Engineer: A leucine on a helix of the target, a bacteriocin immunity protein from Lactobacillaceae, meets all three heavy-chain loops of our antibody Fv. Numbering is sequential along each chain.

Target: MSTQSQITQTQVLDAISRAALMLERQDAAQSGLQLLLNEFRRSLLQTSGQAATTVLYHGKIKSYLLQHPSNYPDSVAALSSLLDHFVAAQ

Starting design: VH: EVQLVQSGAEVKKPGSSVKVSCKASGGTISRYLISWVRQAPGQGLEWMGGILPFLGDENYAQKFQGRVTITADESTSTAYMELSSLRSEDTAVYYCARGSLESPFGLIASWGQGTLVTVSS VL: NFMLTQPHSVSESPGKTVTISCTRSSGSINDNYVYWYQQRPGSAPTTVIYRNDERASGVPDRFSGSIDSSSNSASLTISGLKTEDEADYYCQSVEYSSYALVFGGGTKLTVL

Predicted starting complex, target first:
Amino acid sequence: MSTQSQITQTQVLDAISRAALMLERQDAAQSGLQLLLNEFRRSLLQTSGQAATTVLYHGKIKSYLLQHPSNYPDSVAALSSLLDHFVAAQ
Amino acid sequence: EVQLVQSGAEVKKPGSSVKVSCKASGGTISRYLISWVRQAPGQGLEWMGGILPFLGDENYAQKFQGRVTITADESTSTAYMELSSLRSEDTAVYYCARGSLESPFGLIASWGQGTLVTVSS
Amino acid sequence: NFMLTQPHSVSESPGKTVTISCTRSSGSINDNYVYWYQQRPGSAPTTVIYRNDERASGVPDRFSGSIDSSSNSASLTISGLKTEDEADYYCQSVEYSSYALVFGGGTKLTVL
Repeated sequence: MSTQSQITQTQVLDAISRAALMLERQDAAQSGLQLLLNEFRRSLLQTSGQAATTVLYHGKIKSYLLQHPSNYPDSVAALSSLLDHFVAAQ
Repeated sequence: EVQLVQSGAEVKKPGSSVKVSCKASGGTISRYLISWVRQAPGQGLEWMGGILPFLGDENYAQKFQGRVTITADESTSTAYMELSSLRSEDTAVYYCARGSLESPFGLIASWGQGTLVTVSS
Repeated sequence: NFMLTQPHSVSESPGKTVTISCTRSSGSINDNYVYWYQQRPGSAPTTVIYRNDERASGVPDRFSGSIDSSSNSASLTISGLKTEDEADYYCQSVEYSSYALVFGGGTKLTVL
């Protein structure tokens, strides 16, 4: 965590987890997003290339949301915004 | 405000197993990290493992790998910790703890009252 | 893996200020959030500080948390000490490569 307000791996992991935990299992679009977010979280925990992984999954999430509209919880928008800022700073 | 209520104290013989329960009252466990932490007499807090049922995650401290099993029953809002092949050094108070959606990863927001497990021959 | 080191005990008089340190052995203290717990004798721990410096609900504002990058440590500061503050205090963080919760060894605070 720097004075530059640099987004940390901890902040990304918290945002992923919060988004995944607020999804509705009965909604097919949201269930699919949960699987993608779980994959993202697990990949971040098992890799030394966290920045590259975050850029990759940012793209996957944006594509998924465009192709699978739903009444997503606000935590999904918060995650998307955080990832936008992370990628812009790379 | 969730209250975590644990099962009562147990006295066990070496080599046996113990299963401690942790019921969430006034809340649920499905969307929360449920951690198990023990404290031997006069000692500090020691993490054993945890489960996050909604995500299908479970993790164990390396020290306990193979001896501890953490499970959850979402329908009764109850988590369980089973420790096998008990030794005298497993004598401790065992706490369950529930996380928070504000910081789902690593935060302990609520603690159970603790369950004393005494292992003696 | 990293360790968190706390002093075994600290003591101070009522009305004074005490600081309990929590030093991280490897990696940066900034890599992971630090949480603080209070445990009174015979009781379960309770959360007092989360995410480095945010007070838990019902915790008086005389409790504060901070991070110091230069010493690679976190601190719990209690001002206006009261006898009811006498307890054990634990810092905790997370080892993300293994998912482990990492506790400091605990600090016994005595208010004399």

Analyst: That is target L21. Nearby, heavy-chain D57 pairs with target R41 and R42, while the light chain covers target T10, L13 and L45. Every structure and outcome here is a model's prediction, untested by experiment.

Engineer: How do you rate heavy-chain L55V with G56S?

Analyst: Very harmful, the model predicts. In CDR-H2, L55 rests on target L21 and its backbone hydrogen-bonds to target R42, which G56 grazes. The variant cannot be placed reliably, and neither mutation can be blamed alone.

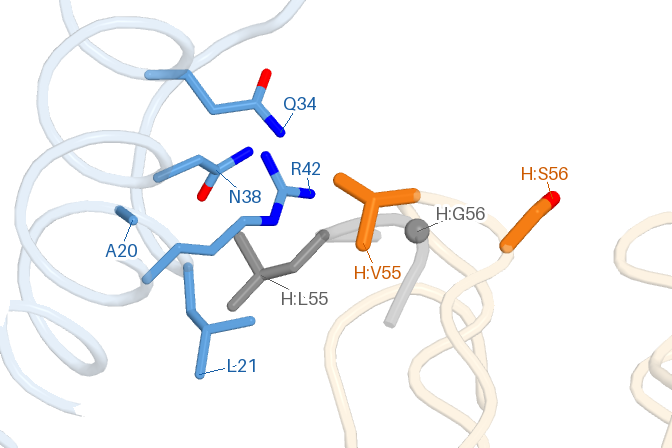
Heavy-chain L55V and G56S overlaid on the earlier pose near target L21 and R42, with old side chains gray, new ones orange and target residues blue. Each close-up shows one of several predicted models, with close polar atoms joined by dashes; the description keeps to bonds found in a majority of the models.

Engineer: Is light-chain Y99M a weaker or stronger partner?

Analyst: Stronger, by prediction, and it becomes the current lead. Methionine keeps this CDR-L3 position against target L45, suggesting the ring is dispensable. Heavy-chain L101 loses target M22, so the contacts leave the gain unexplained.

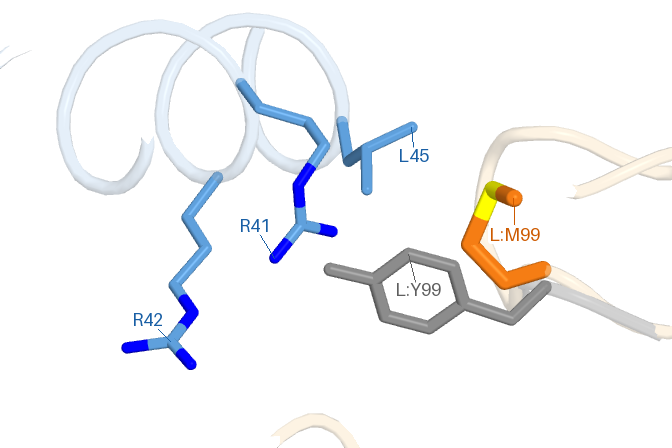
Light-chain Y99M beside target R41, R42 and L45.

Engineer: Which label fits heavy-chain L101V with E102I?

Analyst: Severely detrimental, as modelled. In CDR-H3, L101 touches target L21 and bonds through its backbone to target R18; E102 makes little contact. No dependable pose emerges, perhaps because two beta-branched residues distort the loop.

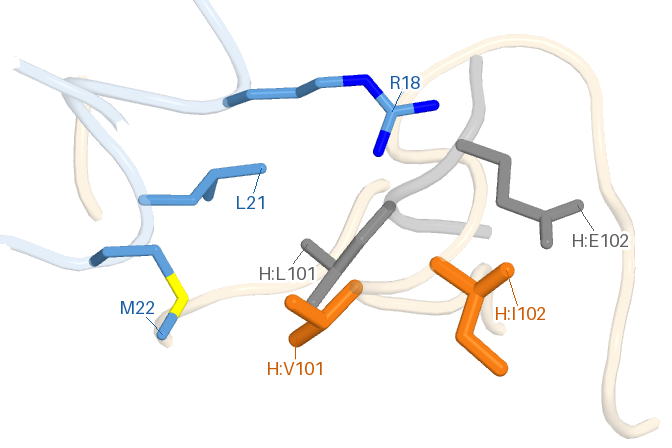
Heavy-chain L101V and E102I near target R18, L21 and M22.

Engineer: Rate light-chain Y96W with M99Q.

Analyst: Predicted beneficial, and both enter the current lead. W96 keeps target L13 and L45, gives up Q9 and hydrogen-bonds to T10. Q99 stays against target L45 and adds a hydrogen bond to R41, a natural partner for an amide oxygen.

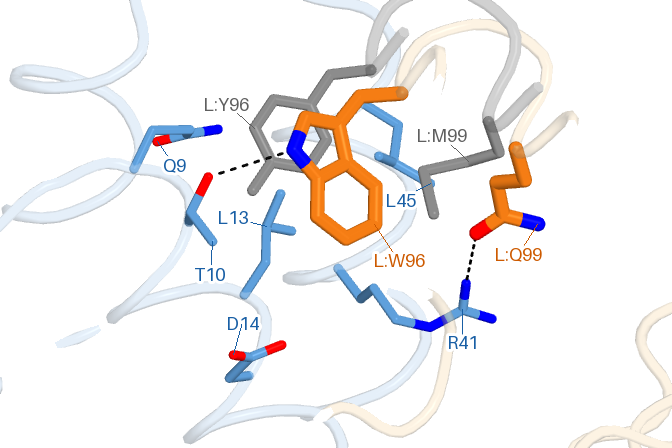
Light-chain Y96W and M99Q among target T10, L13, R41 and L45.

Engineer: Does heavy-chain E102Q weaken or strengthen binding?

Analyst: Neither, by prediction, so the current lead stays. Both residues bond to target R18 through the backbone, which may be why the charge matters little.

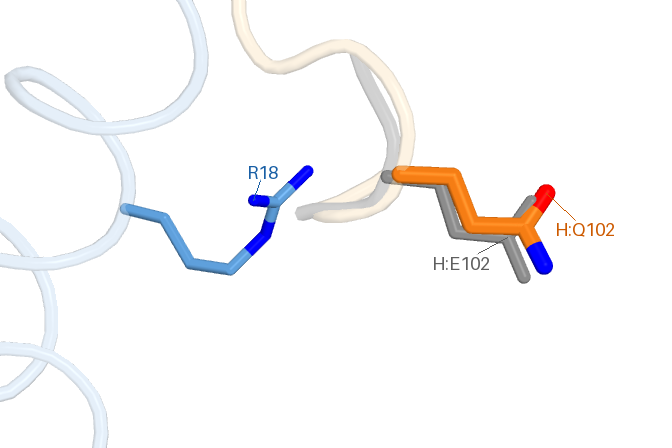
Heavy-chain E102Q beside target R18.

Engineer: Choose a label for heavy-chain L101W with light-chain N32Y.

Analyst: Strongly detrimental in the model. L101 lies against target L21, and N32 in CDR-L1 skims target T10. With both enlarged, no convincing complex forms, possibly from crowding at either site.

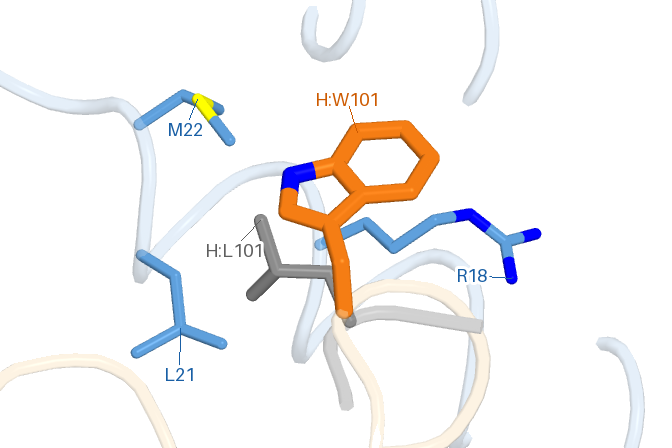
Heavy-chain L101W near target R18, L21 and M22.

Engineer: How does the light-chain reversal W96Y rate?

Analyst: Beneficial, as computed, making it the current lead. Tyrosine regains target Q9 and keeps L13 and L45, though the bond to T10 goes, as does heavy-chain R31's to target L23. This design differs from the M99 lead only by Q99, so glutamine earns credit for the advance over that one.

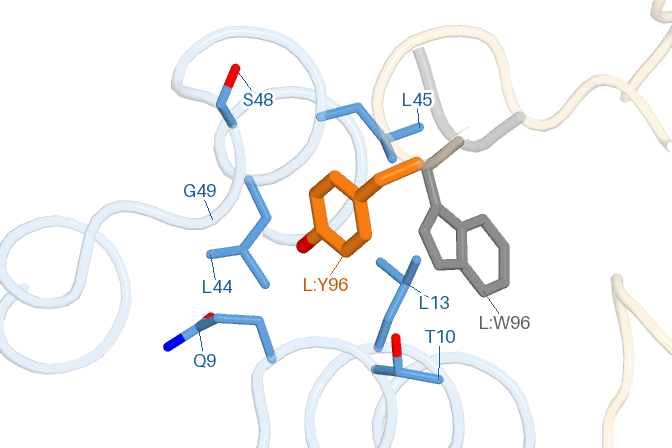
Light-chain W96Y among target Q9, T10, L13 and L45.

Engineer: Is heavy-chain L101F with light-chain Q99L weaker or stronger?

Analyst: Weaker, the prediction says. F101 spreads from target L21 onto R18 and M22, while L99 still meets target L45. The extra contact doesn't pay; the ring's bulk or the missing amide could be responsible.

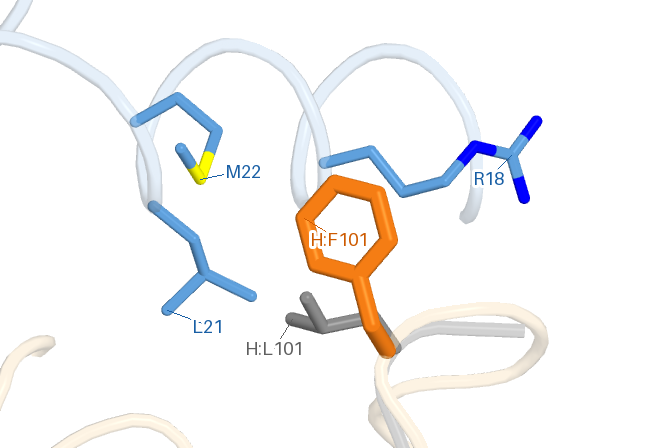
Heavy-chain L101F beside target R18, L21 and M22.

Engineer: What label goes to light-chain N32D with Y33F?

Analyst: Highly detrimental, by prediction. D32 gains a hydrogen bond to target T10, but the ring at 33 moves from target T10 to Q11. Packing shifts elsewhere too: despite some gains, heavy-chain L52 leaves target L21 and light-chain Y96 leaves target L45, suggesting a poorer overall fit.

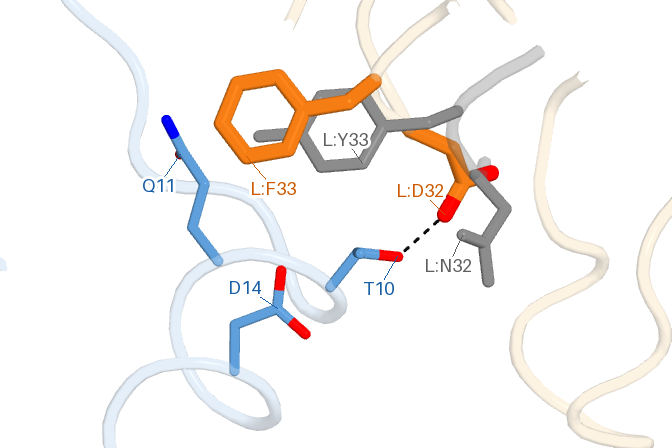
Light-chain N32D and Y33F near target T10, Q11 and D14.

Engineer: Rate heavy-chain L55Y.

Analyst: Expected to be very harmful. Leucine nestles against target A20 and L21, whereas tyrosine yields no trustworthy pose. The space is probably too tight for the ring.

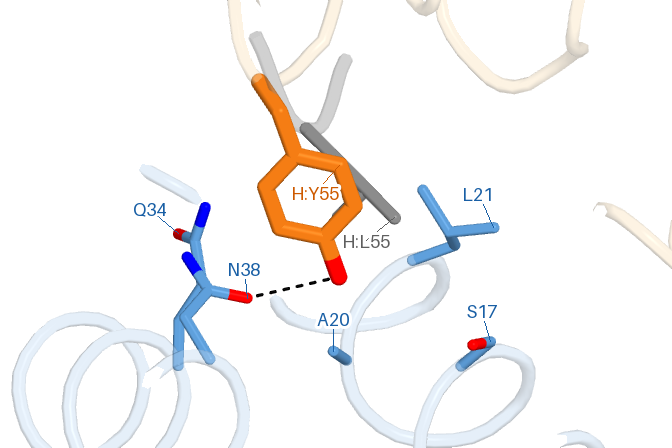
Heavy-chain L55Y among target A20, L21, Q34 and N38.

Engineer: And heavy-chain L55Y with light-chain Y96V, weaker or stronger?

Analyst: Far weaker than the current lead, as modelled. Valine removes the ring covering target Q9, L13 and L45, and the placement is again uncertain. L55Y does that alone, so valine's share is unknown.

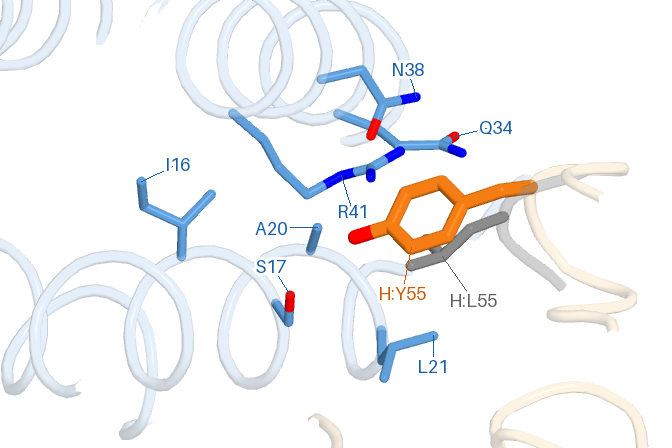
Heavy-chain L55Y near target S17, A20, L21 and R41.

Engineer: Label heavy-chain F54Y with light-chain Q99Y.

Analyst: Sharply detrimental, the model says. Y54 keeps target L21 and R25 and bonds to the L23 backbone. Y99 trades target L45 for packing and a hydrogen bond on R41. Leaving L45 may cost something, but the contacts hardly explain so large a drop.

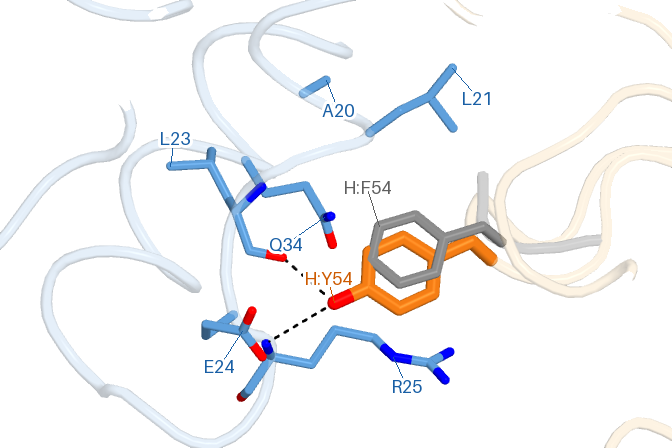
Heavy-chain F54Y beside target L21, L23 and R25.

Engineer: How would you rate heavy-chain F54G with light-chain Y96T?

Analyst: Predicted harmful. G54 nearly lets go of target L21 and R25, and T96 of target Q9, L13 and L45. Heavy-chain P104 also loses target L21. Thinner packing at both ends is a plausible cause.

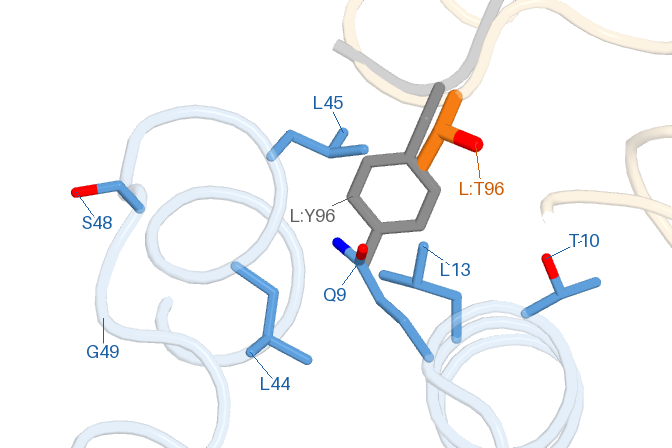
Light-chain Y96T near target Q9, L13 and L45.

Engineer: Does light-chain S97L make a weaker or stronger partner?

Analyst: Much weaker, as computed. Either residue only brushes target L45, and heavy-chain L55 slips off target A20. That is little to account for the loss.

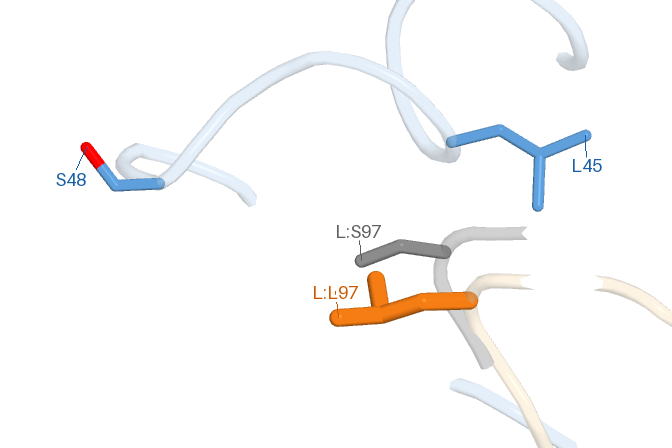
Light-chain S97L beside target L45 and S48.

Engineer: Your label for light-chain N32V?

Analyst: Detrimental, by prediction. Like asparagine, valine scarcely reaches target T10. The heavy chain gains hydrogen bonds, but its L55 loses target A20 and light-chain Y96 loses target L45, so the effect may be indirect.

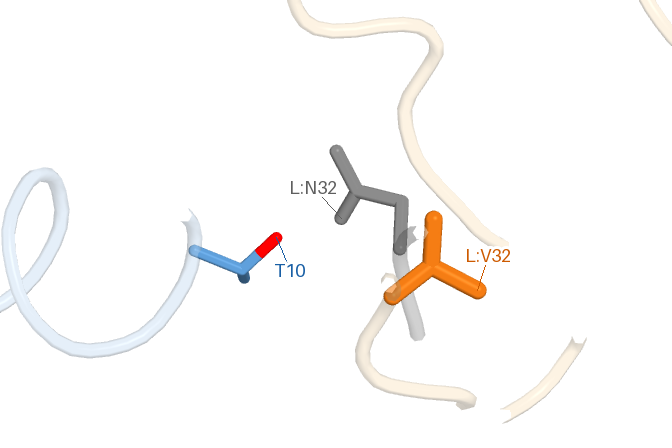
Light-chain N32V beside target T10.

Engineer: Rate heavy-chain F54A with F105L.

Analyst: Beneficial, the model predicts, and both join the current lead. A54 largely releases target L21 and R25, while L105 keeps target S17 and swaps R41 for L13. Heavy-chain R31 gains a salt bridge to target E24, and heavy-chain L55 engages target N38. Smaller side chains may let the loops settle differently, though neither mutation is isolated.

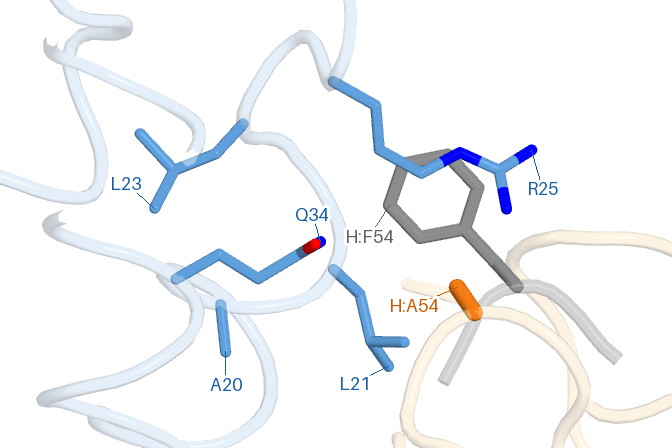
Heavy-chain F54A near target L21, R25 and Q34.

Engineer: Which design ranks highest overall?

Analyst: That one, predicted to be far better than the start, with a confidently modelled interface. It carries heavy-chain F54A and F105L and light-chain Y99Q.

Its sequence: VH: EVQLVQSGAEVKKPGSSVKVSCKASGGTISRYLISWVRQAPGQGLEWMGGILPALGDENYAQKFQGRVTITADESTSTAYMELSSLRSEDTAVYYCARGSLESPLGLIASWGQGTLVTVSS VL: NFMLTQPHSVSESPGKTVTISCTRSSGSINDNYVYWYQQRPGSAPTTVIYRNDERASGVPDRFSGSIDSSSNSASLTISGLKTEDEADYYCQSVEYSSQALVFGGGTKLTVL

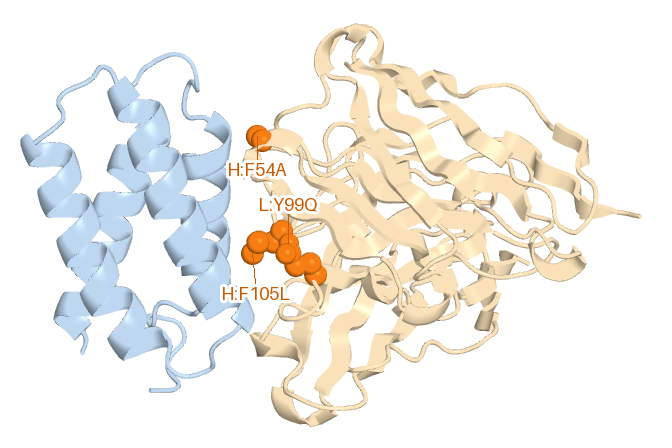
The final complex, target pale blue and binder pale orange, with side chains that differ from the start as orange spheres.

Engineer: So what does this target want from a binder?

Analyst: The predictions favor leucines at heavy-chain 52, 55 and 101 around target L21, with heavy-chain A54 and L105 supported as a pair. Complementary charges border that patch: heavy-chain D57 meets target R41 and R42, heavy-chain R31 and E74 meet target E24 and R25, and light-chain R51 meets target D14. At light-chain 96 they prefer tyrosine across target L13 and L45, and at 99 glutamine, which can both touch target L45 and bond to R41.

They disfavor tyrosine at heavy-chain 55, valine at light-chain 32 and leucine at light-chain 97. Every design replacing heavy-chain L101 also falls back, though always with a second mutation. Avoid adding aromatic bulk just to gain contacts, or assuming that a lightly touching residue is free to change.